Nanobody replacements against an archaeal PepSY domain

The target was a PepSY domain-containing protein from a Nitrososphaerota archaeon, and the binder was a 120-residue nanobody. Every structure and binding effect described here was computed, and none was measured.

Target sequence: MGYEHSRKEGSSHKQTPGLIDMLRARETTRKFLQQLHSTVIFKDAVLKKNVWEVTMDVGLIEEQLLHVKVDAYTGRILECA

Starting nanobody: QVQLVESGGGLVQAGGSLRLSCAASGSIFSNYYMGWYRQAPGKQREVVATSDGNTIHLYADSVKGRFTISRDNDKNTVDLQMNNLKPEDTADYYCRAVPDRDGYIDPEYWGQGTQVTVSS

Structure prediction before any mutation:
């Protein structure tokens, strides 16, 4: 049972300040691209120096890759090309 | 509750320019994507441009290089600068606000539209 009361306490909280995980970066990217593209297929995401580099395929017939950079601290989109 | 009001439409000669503005009566939250859509007579409504809550923009292929969307959080506005206008740009133009989160029934908002006519 126990909960891990192994007291992490508690008080001494180690909190990674504001970093978002891959799932959040991926979904932020998908929602944004869906404003213009009817099909958005996830291909890849890599975290480099606090920036998520997300690759999505927005093509219907032929592949059309978009590369989106998402700030891992704020979740804001920094670049889309 | 947010209301969106478009302005700036009108009649312009081909090759000319117009600037559309979309003013929100409530706060446009940074968690909303803002976009411009258009509907020409006899056609389906189509997306023209969209902006995230910051500085990233997407454009339909038909308007890339000619139209620029811009967002001003201080003025609570989203504008569409339209340059090198063509007769095929003739349409009713609508502003739209869409929540940037999934999973809930958050309201989206549409403006009433502003008419742009480009004469040849």
């Amino acid at each position: 049972m126990g909960y891990e009361h192994s007291r992490k306490e508690g008080s001494s909280h180690k909190q990674t300040p504001g970093l978002i995980d891959m799932l959040r970066a991926r979904e932020t990217t998908r929602k944004f691209l869906q404003q213009l593209h009817s099909t958005v297929i996830f291909k890849d995401a890599v975290l480099k120096k606090n920036v998520w580099e997300v690759t999505m395929d927005v093509g219907l017939i032929e592949e059309q890759l978009l590369h989106v950079k998402v700030d891992a601290y704020t979740g804001r989109i920094l670049e889309c090309a | 509750q947010v209301q969106l009001v478009e302005s700036g439409g009108g009649l312009v000669q081909a090759g000319g320019s117009l600037r559309l503005s979309c003013a929100a009566s409530g706060s446009i939250f940074s968690n909303y994507y803002m976009g411009w859509y258009r509907q020409a007579p006899g056609k389906q409504r189509e997306v023209v441009a969209t902006s995230d809550g910051n500085t990233i923009h997407l454009y339909a292929d038909s308007v890339k290089g000619r139209f620029t969307i811009s967002r001003d959080n201080d003025k609570n506005t989203v504008d569409l600068q339209m340059n090198n206008l063509k007769p095929e740009d003739t349409a009713d133009y609508y502003c739209r606000a869409v929540p940037d989160r999934d999973g809930y029934i958050d309201p989206e908002y549409w403006g009433q539209g502003t008419q742009v006519t480009v004469s040849s």

Residues are numbered sequentially along each chain, not by an antibody scheme. The starting design sat against a helical stretch of the target. The binder's Y33, in CDR1, lay on the target's K31, F32 and Q35. From CDR2, T50, D52, I56 and L58 surrounded target F32, with I56 also reaching I77, L78 and E79, and L58 reaching L33 and L36. Framework residue V47 met target L36. In CDR3, V98 rested on target Q35, while D102 formed a salt bridge with target K31 but lay near the like-charged E27.

Each step made one or more replacements in the reference, meaning the best design up to that point. The starting design was the first reference.

Step 1. The D52A+V98I+R101Y mutant looked, in the prediction, like a step backward. In the reference, the binder's D52 lay against target F32, V98 against Q35, and R101 just grazed K31. The variant could not be placed on the target with confidence, so its new contacts were unknown and no single replacement could be blamed. The reference was kept.

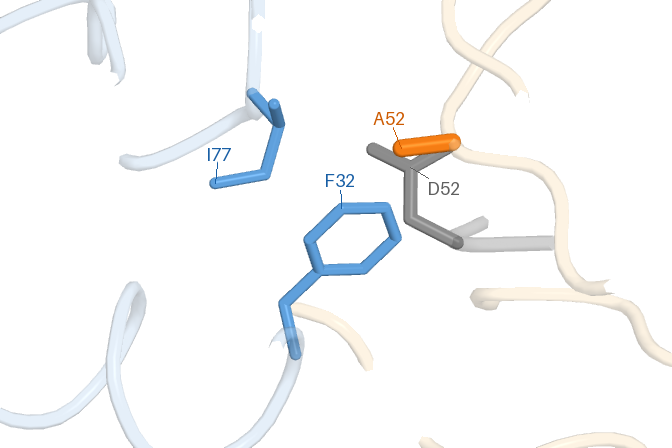
D52A near target F32 and I77, with the old side chain in gray, the new one in orange and target residues in blue. Dashes in these pictures mark polar contacts in a single prediction; only those that persist from model to model count as bonds in the text.

Step 2. Judged against the reference, the N31D+I56T+R101Y variant had a looser predicted hold on the target. The binder's N31 had made no lasting contact and R101 very little, whereas I56 had spanned target F32, I77, L78 and E79. Threonine is smaller and more polar than isoleucine and may have covered that largely nonpolar patch poorly. With three replacements and no reliable model of the complex, this remained a guess.

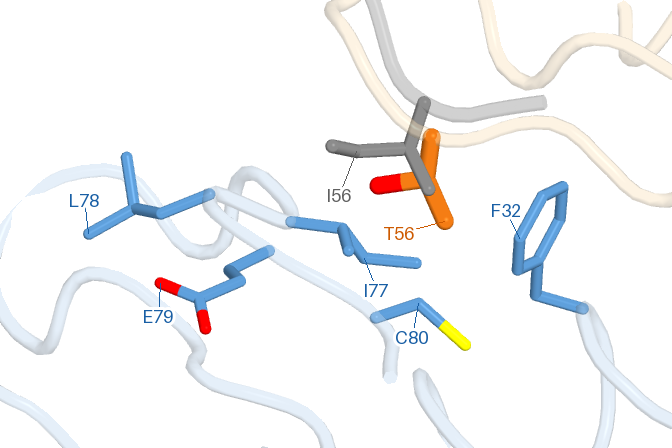
I56T with target F32, I77, L78, E79 and C80, the variant being overlaid on the earlier design's pose.

Step 3. When Y33I+H57N+L58F was applied to the binder, computed binding went down. The binder's H57 had no steady partner, but Y33 and L58 had both leaned on the target helix, sharing F32. One lost a flat ring and the other gained a bulky one, and either change could have spoiled the fit. The docking was too uncertain to tell.

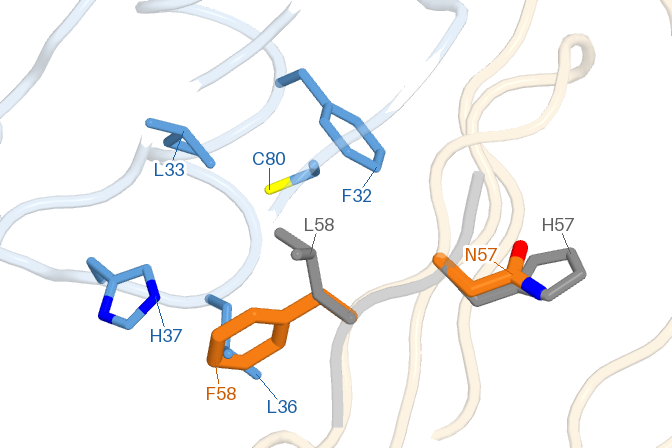
L58F and H57N with target F32, L33, L36, H37 and C80, superimposed on the earlier design's pose.

Step 4. The Y33F+D52A+R101Y change helped predicted binding greatly. The binder's F33 kept the tyrosine's contacts with target K31, F32 and Q35 and added I77, while A52 stayed on F32 and also reached I77. Removing a hydroxyl and a carboxylate plausibly suited these two oily target side chains. In CDR3, Y101 settled against target R24. Hydrogen bonds also appeared from the binder's S30 backbone to target R76, from T50 to Q35, and from the P99 backbone to K31.

D52A and R101Y had both been part of the unsuccessful first step, so their value seemed to depend on the accompanying replacement, and this step alone could not divide the credit. All three were carried forward in the new reference.

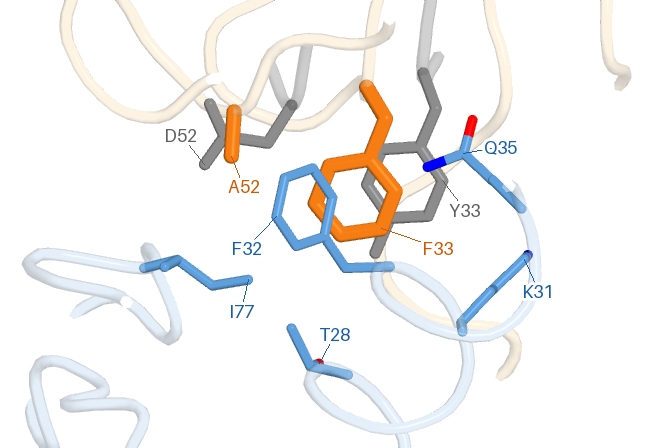
Y33F and D52A among target T28, K31, F32, Q35 and I77.

Step 5. With Y101R, the modelled affinity of the binder for the target fell. This reversal isolated one part of the previous step. The restored arginine still lay against target R24, as the tyrosine had, but now set one positive charge beside another, which probably cost binding. The binder's F33 also lost touch with target Q35, and K31 lost its hydrogen bond to the P99 backbone and its packing against D102. Y101 was retained.

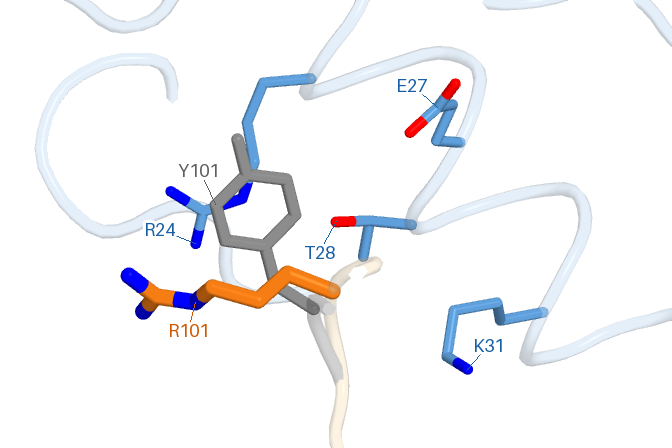
Y101R beside target R24, E27, T28 and K31.

Step 6. With S30H+I56L+Y101F, the binder was expected to bind the target less avidly. The binder's S30 had hydrogen-bonded to target R76 through both side chain and backbone, whereas H30 merely rested against it. L56 held on to target F32 and I77 but exchanged L78 and E79 for C80. F101 lay on target R24 and E27, and the binder's T55 gained a hydrogen bond to the L78 backbone. The lost bonds, the shifted packing or the missing tyrosine hydroxyl could each have contributed.

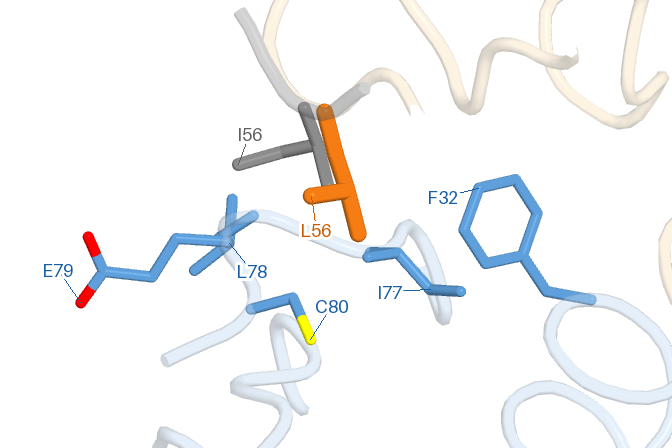
I56L alongside target F32, I77, L78, E79 and C80.

Step 7. The S51N mutant looked like a setback in the computed comparison. Serine and asparagine at this CDR2 position both only brushed target F32, and the variant even gained a hydrogen bond between the binder's D102 backbone and target E27. The contacts did not explain the loss. The larger side chain may have been awkward within the nanobody itself, and S51 stayed.

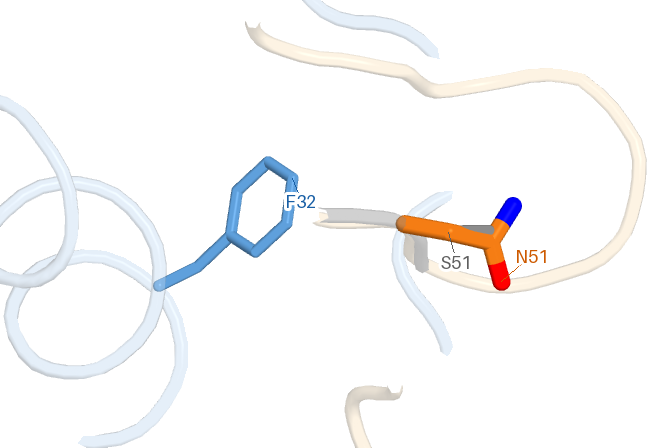
S51N near target F32, with the old binder overlaid on the new pose.

Step 8. Set against the reference, the V98I+D100I+Y101H variant had a far looser modelled grip. In CDR3, I98 pressed more fully on target K31 and Q35 than valine had. I100 kept the backbone hydrogen bond to target T28 but could not make the aspartate's salt bridge with R76. H101 left target R24 and bonded to the T74 backbone instead, and the binder's F33 came off Q35. Losing the ring on R24 was a plausible cost, although the three replacements were not separated.

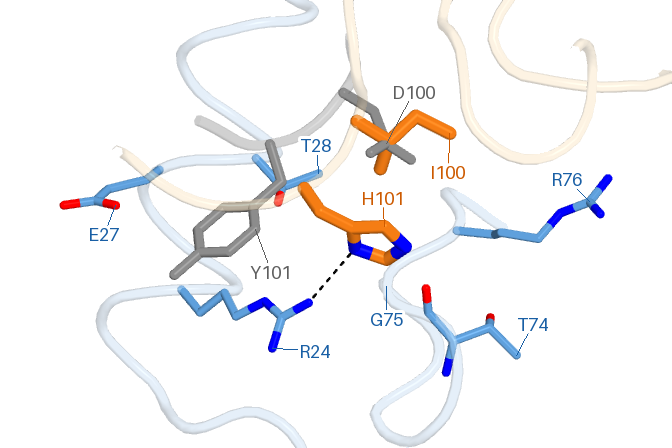
Y101H and D100I with target R24, E27, T28, T74, G75 and R76.

Step 9. When Y59F was applied, predicted binding stayed flat. This CDR2 residue made only glancing contact with target L36, with or without its hydroxyl, so the interface apparently had little use for that group. The reference kept Y59.

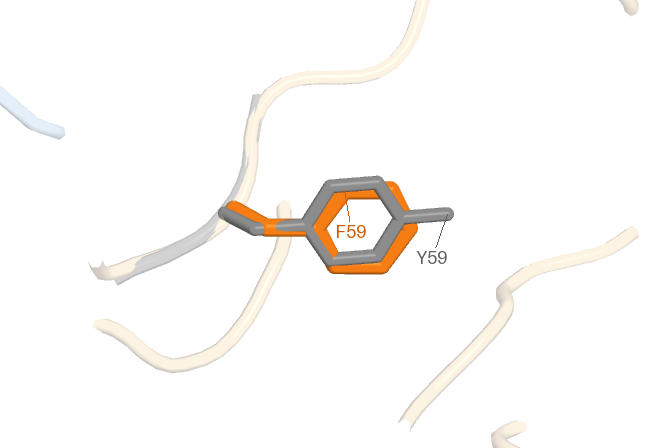
Y59F, with no target residue close enough to be drawn.

Step 10. The S30T change was roughly neutral for computed binding. The threonine in CDR1 only skimmed target R76, giving up both hydrogen bonds that serine had made. Those bonds therefore seemed to be worth little, perhaps because water competes well at the edge of an interface. This also made them a less likely explanation for step 6. S30 remained.

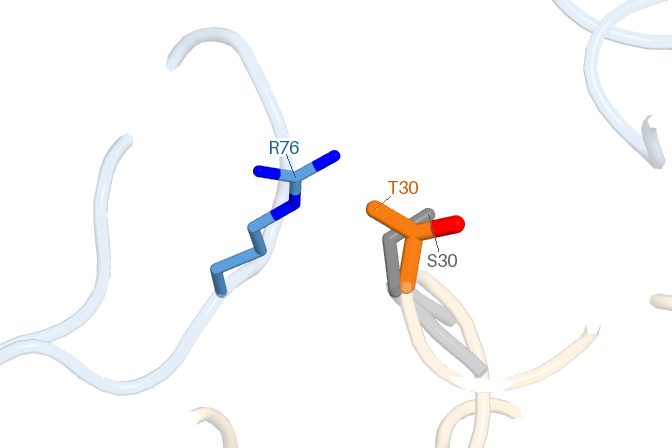
S30T next to target R76, with the old binder superimposed on the new pose.

Step 11. With D100P, the predicted affinity rose. The proline kept the backbone hydrogen bond to target T28 and gave up the salt bridge with R76, which gained a hydrogen bond from the binder's N31. The three peripheral contacts with target Q35 and K31 that had vanished in step 5 vanished here too, so the contacts alone did not account for the gain. Proline restricts the backbone and may have held CDR3 in a shape suited to binding. The result also suggested that the broken salt bridge had not been the main problem in step 8. P100 was carried forward in the new reference.

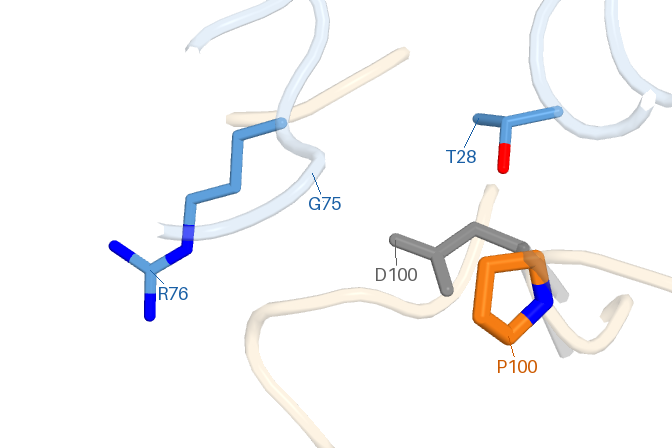
D100P with target T28, G75 and R76.

Step 12. With N31Q, the model suggested that the binder might well bind much as before. The longer glutamine in CDR1 lost the asparagine's hydrogen bond to target R76 and found no other steady partner. Once again a bond to this arginine appeared dispensable. The reference kept N31.

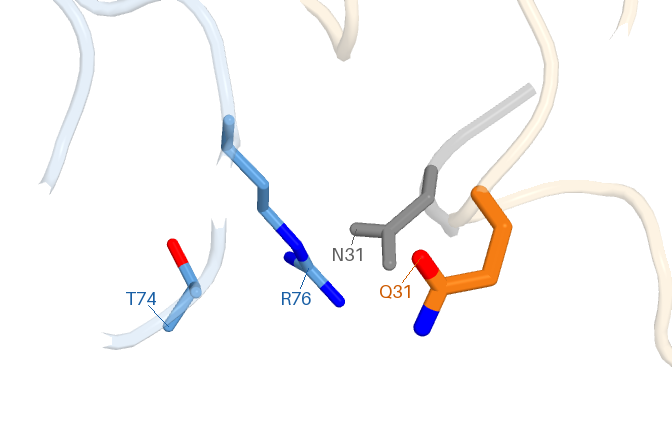
N31Q near target T74 and R76.

Step 13. The F33H+L58Q+P100L mutant looked like a long step backward in the prediction, and no dependable bound arrangement emerged. The binder's F33 had covered target K31, F32 and I77, and L58 had covered F32, L33 and L36. Both were made more polar, which would be expected to suit that hydrophobic surface poorly. The proline whose backbone bonded to target T28 was removed as well, so the damage could not be apportioned.

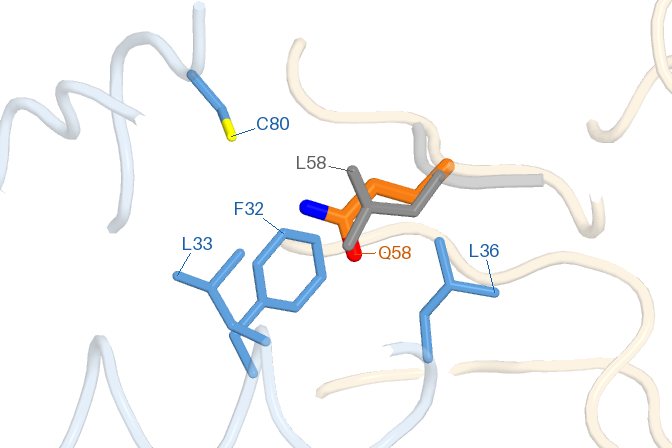
L58Q with target F32, L33, L36 and C80, the variant being placed on the earlier design's pose.

Step 14. Compared with the reference, the I56L+Y59F+D102R variant had a much weaker computed hold. The binder's D102 had formed a salt bridge with target K31, whereas R102 hardly reached either K31 or E27. L56 traded target L78 for C80, and F59 remained at the fringe near L36. The binder's N31 lost its bond to target R76, and A52 slipped off I77. Since Y59F had been neutral alone, suspicion fell on the charge reversal and on I56L, which had also featured in the loss at step 6.

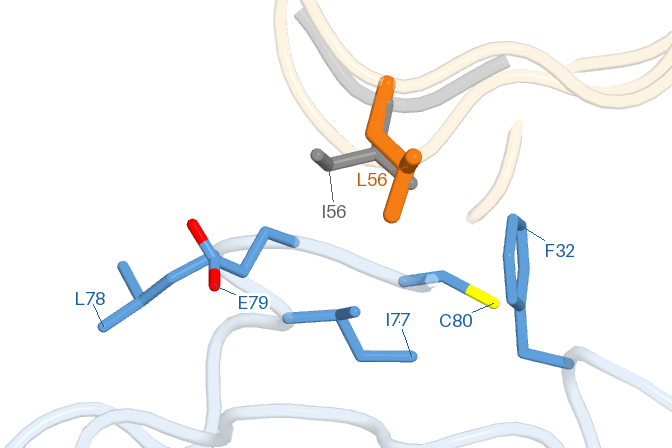
I56L shown against target F32, I77, L78, E79 and C80.

Step 15. When A52P was applied, modelled binding went down sharply, and the binder's position on the target became uncertain. The small alanine had nestled against target F32 and I77. Proline is also nonpolar, but its ring may have crowded this spot or forced an unsuitable bend in CDR2. A52 was retained.

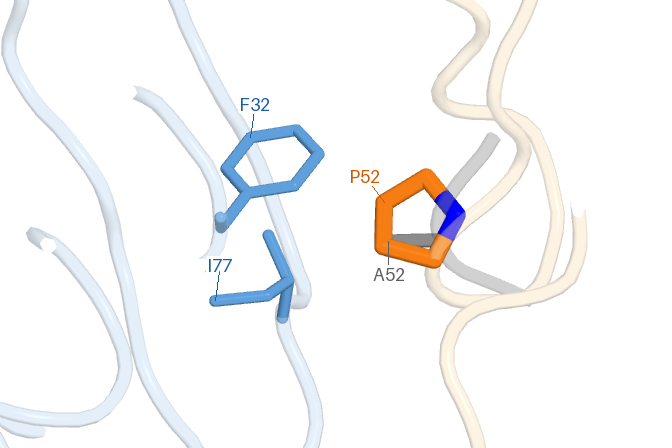
A52P beside target F32 and I77.

Step 16. The F33L change hurt predicted binding badly and left no trustworthy model of the complex. The binder's phenylalanine had lain across target K31, F32 and I77. Leucine is hydrophobic too, so the position seemed to need the breadth of a flat six-membered ring. That inference fitted the plausible docking with tyrosine and phenylalanine, and its absence from the variants carrying isoleucine, histidine or leucine.

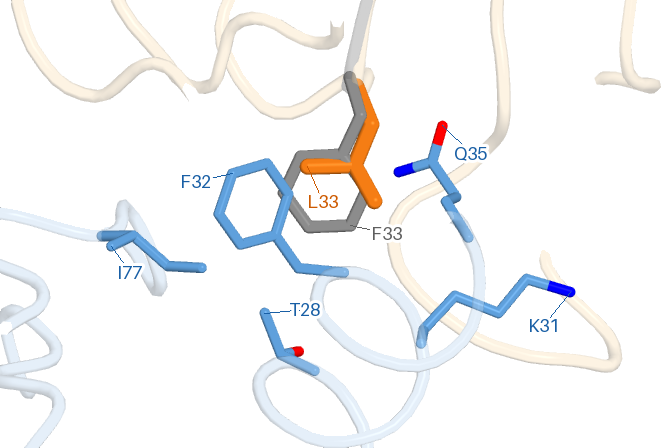
F33L among target T28, K31, F32, Q35 and I77, overlaid on the earlier design's pose.

The best design overall was the reference from step 11, carrying Y33F+D52A+D100P+R101Y. It was predicted to bind far better than the starting nanobody, and its interface was modelled with confidence.

Final nanobody: QVQLVESGGGLVQAGGSLRLSCAASGSIFSNYFMGWYRQAPGKQREVVATSAGNTIHLYADSVKGRFTISRDNDKNTVDLQMNNLKPEDTADYYCRAVPPYDGYIDPEYWGQGTQVTVSS

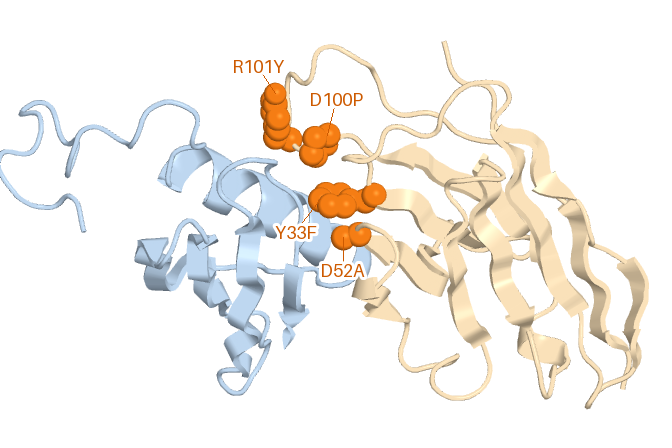
The whole final complex, with the target in pale blue, the binder in pale orange and the side chains that differ from the start as orange spheres.

The predictions favored a binder that wrapped target F32, and the neighboring L33, L36 and I77, in well-fitted nonpolar side chains: phenylalanine at binder position 33, a small alanine at 52, isoleucine at 56 and leucine at 58. The evidence for the last two came only from combined replacements. Beside this core, the binder's Y37 and T50 hydrogen-bonded to target Q35. In CDR3, the predictions favored proline at 100, tyrosine at 101 against target R24 and, more tentatively, aspartate at 102 to pair with target K31.

They disfavored leucine at binder position 33, asparagine at 51, proline at 52 and a positive charge at 101, and probably polar side chains in the core or a charge reversal at 102. Binder positions 30, 31 and 59 tolerated conservative replacements, and individual polar contacts with target R76 seemed to add little to predicted binding.